Editing a minibinder against an Lrp/AsnC family protein

The surface this binder covers is made mostly of beta strands, with adjoining loops and part of a helix, and it mixes hydrophobic side chains with charged ones. It belongs to a predicted transcription regulator of the Lrp/AsnC family from Thermococci.

The target sequence, which may be a single domain of that protein: MIEAIVLIVVKPGNEEKVYQEIIKDPRVKEAYRVYGEYDIIIRIEVPSIEELDRFHDEVLRKIKDIELTETLIASSYRR

The starting minibinder, 69 residues long: GMERVAYEQYEEVRRERPGLELLAALGLIKSSGRPIILLLFRSKRTGRVVLAVLVDADENVYEWEAYYQ

Every structure and outcome here is a computed prediction, untested by experiment. Each variant makes one edit to the parent sequence, meaning the best design so far, and is compared with it.

After V49T, does the binder hold the target more or less avidly? Far more avidly, the prediction suggests. In this binder loop, valine rests against target L7 and Y38. Threonine keeps the L7 contact and hydrogen bonds to Y38, while binder I36 loses touch with target Y32. The likely advantage is that threonine offers the tyrosine a polar partner with almost no change in size. V49T enters the parent sequence.

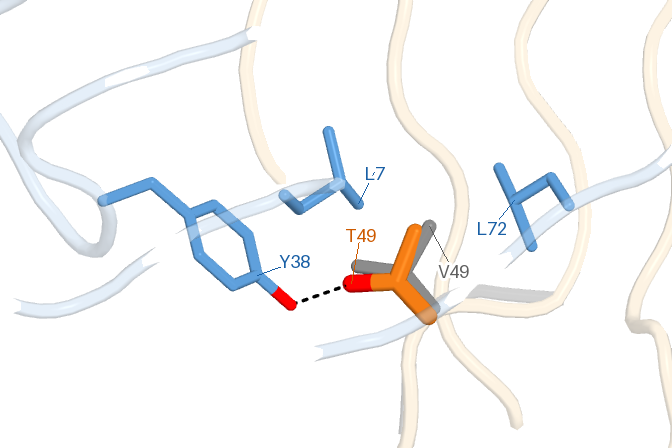
V49T is shown with the old side chain in gray, the new one in orange, and target L7, Y38 and L72 in blue. The close-ups each come from a single predicted structure, whose polar contacts are dashed; the discussion ignores those that don't recur across predictions.

Is the T49F variant expected to keep, gain or lose binding? It is expected to lose a great deal. Phenylalanine gives up threonine's contacts with target L7 and Y38 and lies against Y32 and V34, with the binder in a different pose. The ring is probably too large for the original site, and it has no hydroxyl to offer. T49 stays.

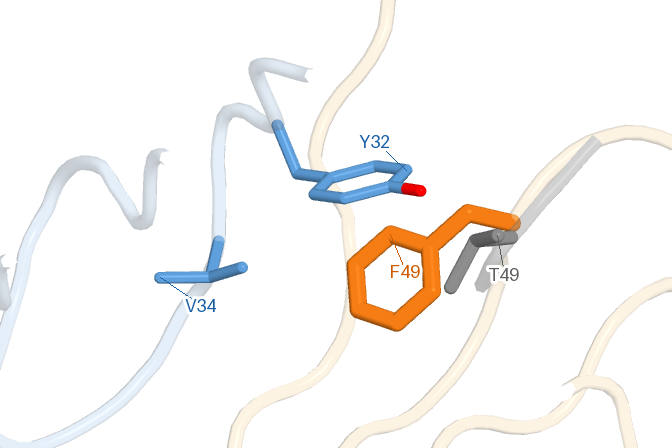
T49F is shown near target Y32 and V34, with the old binder laid onto the new pose.

Is E65K harmful or helpful? Harmful to predicted binding. In the binder's fourth strand, both residues pair their backbone with that of target I73, but only glutamate also leans on target S75. The lost contact or the new positive charge may be responsible, and the edit is dropped.

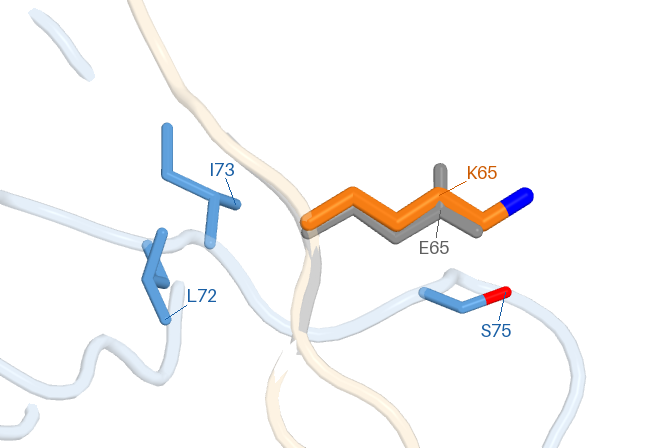
E65K is shown beside target L72, I73 and S75.

In which direction does L23R push binding? Downward, as modelled. Leucine, in the binder's first strand, touches target E37. Arginine lies against target E37 and Y38, forms salt bridges with E37 and E70, and hydrogen bonds to Y38, while binder R48 loses its own bridge to target E70. The new bonds may not repay the cost of confining a long, charged side chain and stripping water from it. Leucine stays.

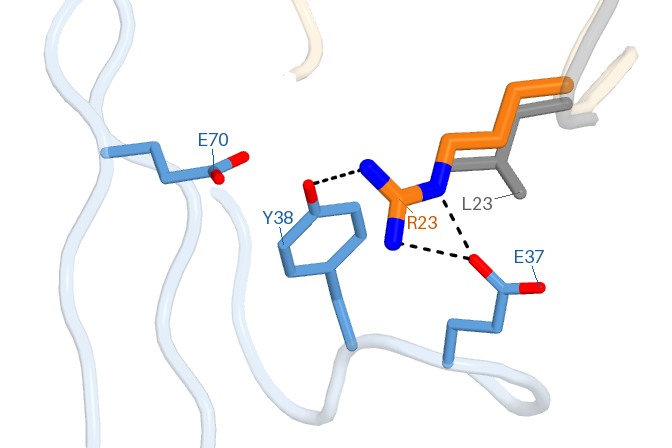
L23R is shown with target E37, Y38 and E70.

How would binding shift if the binder took on S31A? It is predicted to stay about level. This loop serine has a backbone hydrogen bond to target E30, whereas alanine makes no lasting contact. Binder K30 gains a salt bridge to the same glutamate, which may compensate. The parent sequence keeps serine.

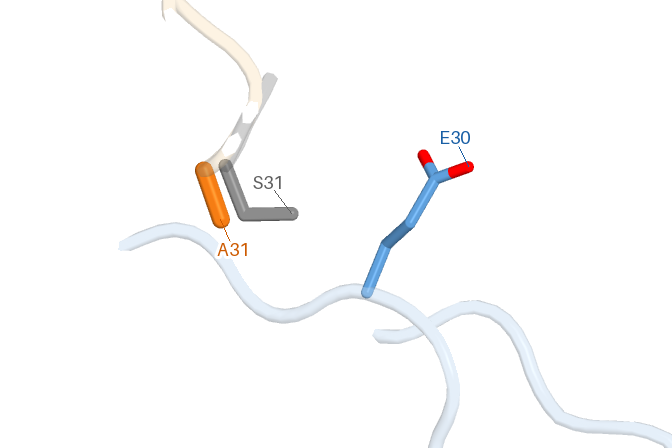
S31A is shown near target E30.

Does L28M leave the binder gripping more or less avidly? Much less avidly, by prediction. Both side chains reach from the first strand to target Y32, and binder L23 even gains a contact with target Y38, so the contacts do not explain the loss. Branched leucine may simply fit the ring better than flexible methionine. L28 is retained.

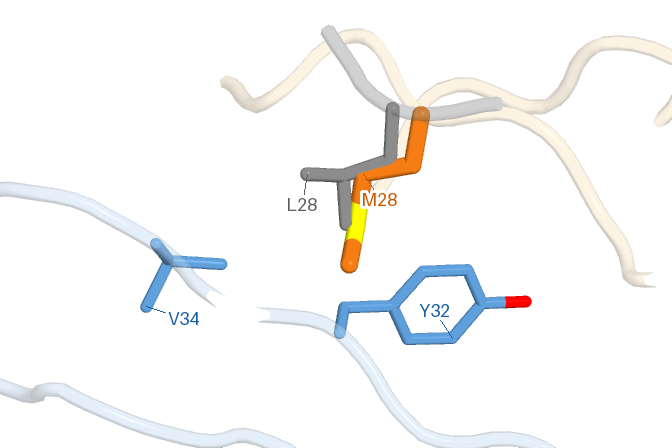
L28M is shown with target Y32 and V34.

Should we expect the K30E variant to keep, gain or lose binding? A large gain is predicted. The first-strand lysine rests against the target's E30, and its replacement puts a negative charge near that same acidic residue. Binder R48 also loses its salt bridge to target E70. Both changes would ordinarily look unfavorable, which leaves the gain unexplained. K30E joins V49T in the parent sequence.

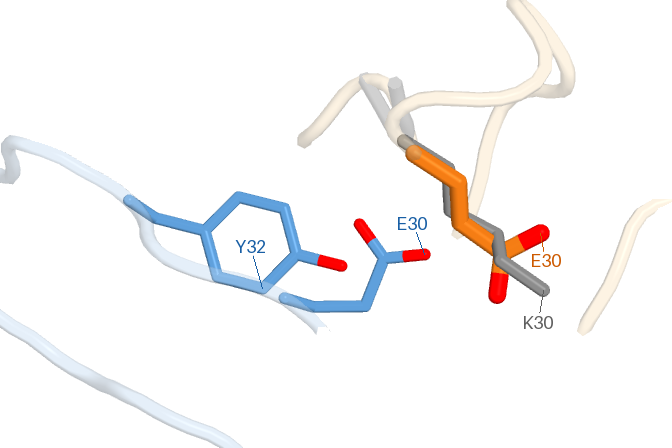
The binder's K30E edit is shown with target E30 and Y32.

Does D56T help or harm? It harms computed binding badly. Neither residue at this third-strand position holds a steady contact with the target. Elsewhere, target E70 regains its salt bridge with binder R48 and loses a backbone hydrogen bond with binder T49. The effect is presumably indirect, perhaps through the binder's own fold, and D56 stays.

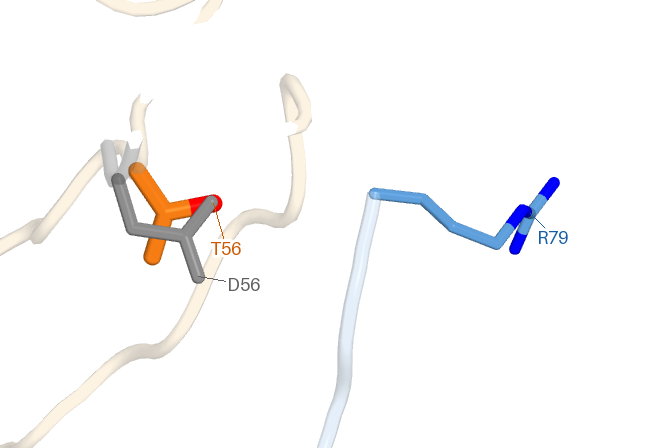
D56T is shown with target R79.

Which way does W64V move binding? Sharply downward, in the prediction. From the fourth strand, tryptophan spans two stretches of the target, E3 to I5 and L72 to A74. Valine still reaches target I5 and the second stretch but loses E3 and A4. This broad patch appears to need a larger side chain, and valine is not adopted.

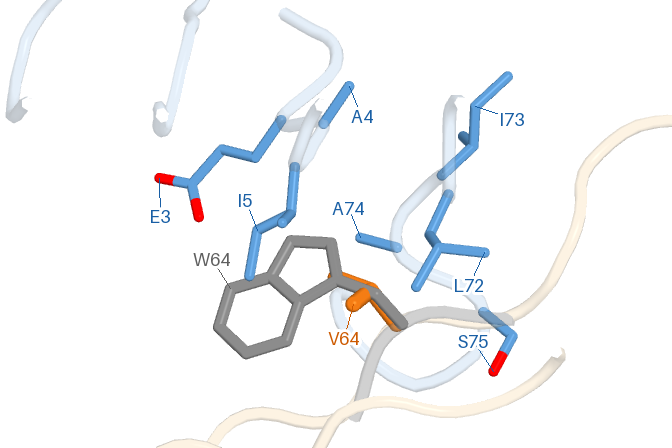
W64V is shown with target E3 to I5 and L72 to S75.

What would happen to binding with W64Y instead? It is predicted to strengthen. Tyrosine touches the same target residues as tryptophan and adds a hydrogen bond to target E3. Meanwhile, binder E30 settles against target E30, and binder T49 loses its backbone hydrogen bond to target E70. Tyrosine probably suits the site because its ring covers the hydrophobic patch while its hydroxyl can serve the neighboring acid. W64Y is carried forward.

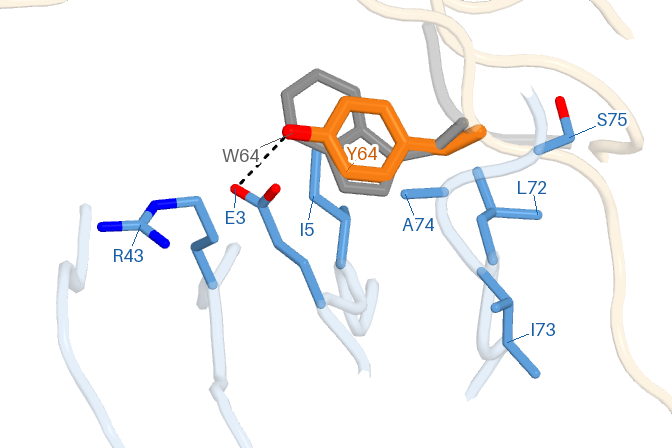
W64Y is shown with target E3, I5, R43 and L72 to S75.

After E63I, does the binder bind more or less avidly? Apparently neither, as predicted binding is about the same. Isoleucine preserves the fourth strand's backbone pairing with target S75, though a further hydrogen bond to that residue disappears. The backbone seems to matter more here than the side chain. The parent sequence is unchanged.

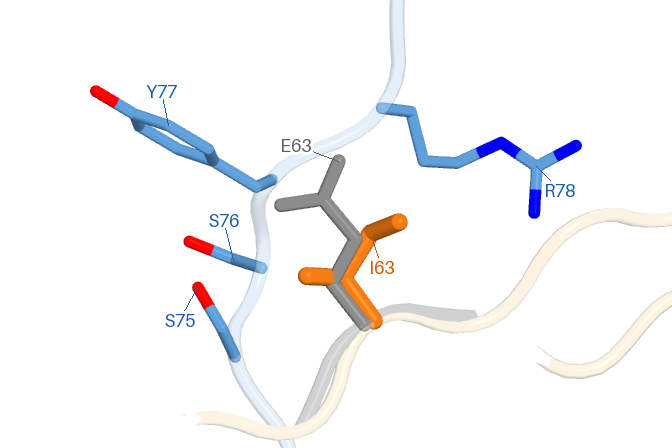
E63I is shown beside target S75, S76, Y77 and R78.

Is the E30W variant likely to keep, gain or lose binding? It is predicted to lose heavily. The binder's glutamate touches target E30, while tryptophan also reaches target Y32 and R43 and makes a backbone hydrogen bond to Y32. Binder V61 picks up target R79 as well. These added contacts do not account for the loss, but with lysine also faring poorly, the position may prefer a smaller or acidic residue. Glutamate stays.

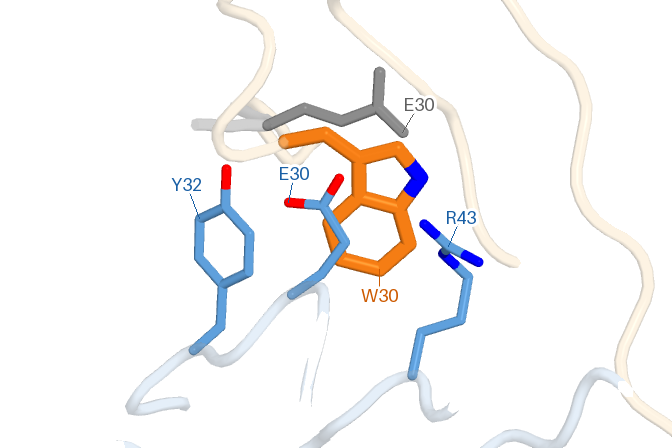
The binder's E30W edit is shown with target E30, Y32 and R43.

Is E65L helpful or harmful? Neither, as far as the prediction goes. Like glutamate, leucine pairs its backbone with target I73 and lies against target S75. A negative charge therefore looks dispensable, which fits the idea that lysine suffers from its positive charge or from missing S75. The edit is not kept.

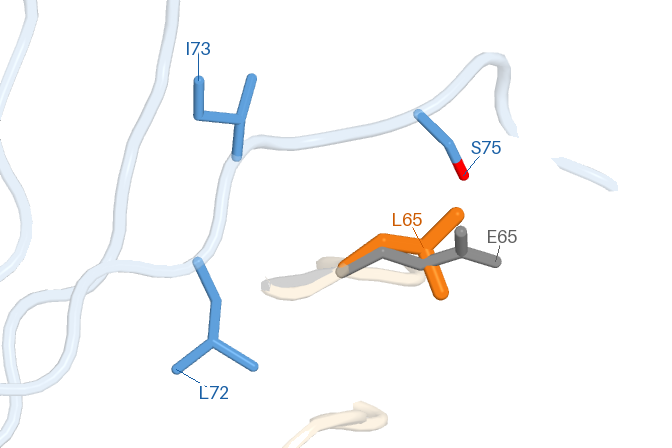
E65L is shown beside target L72, I73 and S75.

Where does L23I push binding? Nowhere much, in the modelled complex. Leucine sits against target E37, whereas isoleucine only grazes E37 and Y38. New salt bridges from binder E12 to target R79 and from binder R42 to target E37 may offset the looser fit. L23 remains.

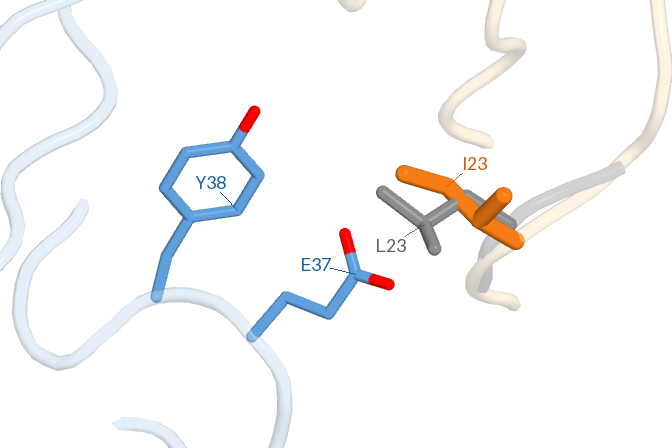
L23I is shown with target E37 and Y38.

How would binding respond to G27P? It is expected to hold steady. Neither glycine nor proline at this first-strand position engages the target consistently. Proline often disrupts strands because it is rigid and lacks a backbone hydrogen bond donor, yet it seems tolerated here. The parent sequence keeps glycine.

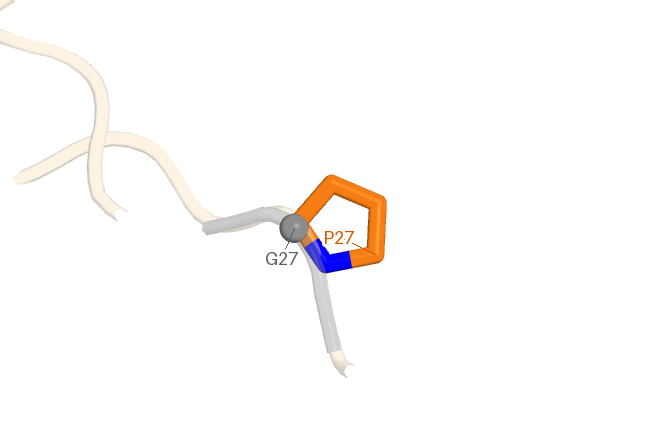
G27P is shown with no target residue close enough to draw.

With L23A, is binding more or less avid? About equally avid, by prediction. Alanine gives up leucine's contact with target E37, but binder R42 forms a salt bridge to that residue. Target R43 also gains a salt bridge from binder E30 and a contact from binder L54. Leucine thus seems dispensable, suggesting that arginine's penalty comes from what it introduces. Alanine is not carried forward.

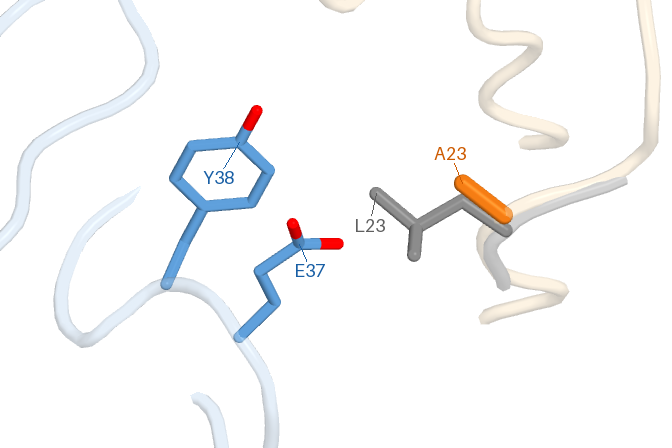
L23A is shown with target E37 and Y38.

Would the Q9Y variant keep, gain or lose binding? It is expected to keep it. Glutamine in the binder's first helix has no regular partner on the target, while tyrosine reaches target R78. Aromatic rings often lie well against arginine, but this contact appears to add little. Q9 stays.

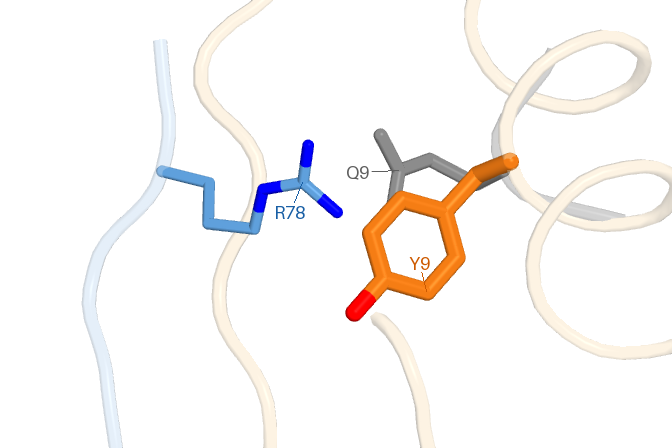
Q9Y is shown near target R78.

Does Y62S do harm or good? Neither is predicted. The fourth-strand tyrosine only brushes target R79, and serine makes no stable contact, so the ring probably contributes little to the interface. The parent sequence stands.

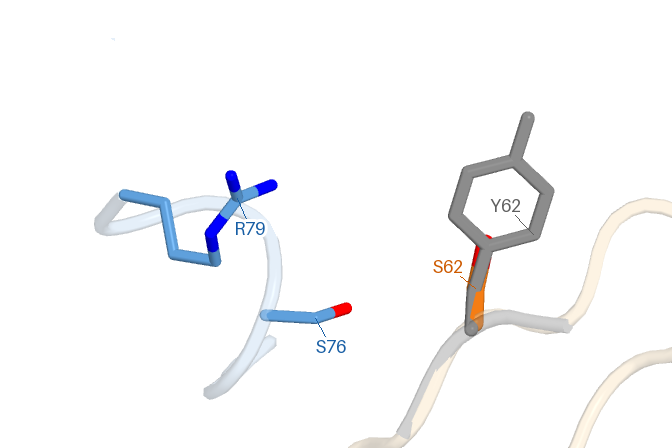
Y62S is shown with target S76 and R79.

Which design comes out best overall? It is the one carrying V49T, K30E and W64Y, which is predicted to bind far better than the starting design and has a confidently modelled interface.

Its sequence: GMERVAYEQYEEVRRERPGLELLAALGLIESSGRPIILLLFRSKRTGRTVLAVLVDADENVYEYEAYYQ

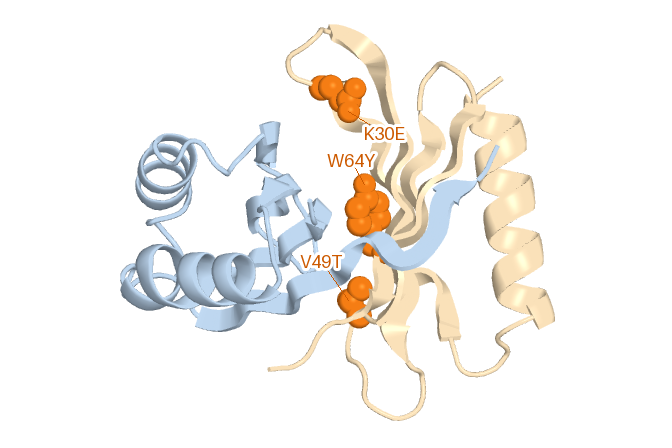
The final complex is shown with the target in pale blue, the binder in pale orange, and the K30E, V49T and W64Y side chains as orange spheres.

What does this target want from a binder? The predictions favor backbone pairing from binder positions 63, 65 and 67 to target S75, I73 and T71. They favor an aromatic residue at binder 64, especially a tyrosine that bonds to target E3, and a small threonine at binder 49 to meet target L7 and Y38. Leucine is preferred at binder 28, against target Y32, and glutamate at binder 30, for less clear reasons. The side chains of binder L38, L40 and Y67 add hydrophobic contact, though no variant tests them.

On the binder, the predictions argue against phenylalanine at 49, valine at 64, methionine at 28, lysine or tryptophan at 30, positive charge at 23 or 65, and threonine in place of D56. They tolerate the edits tried at 9, 27, 31, 62 and 63, along with the nonpolar ones at 23 and 65. Overall, they favor suitable size and polarity at a few positions over simply touching more of the target.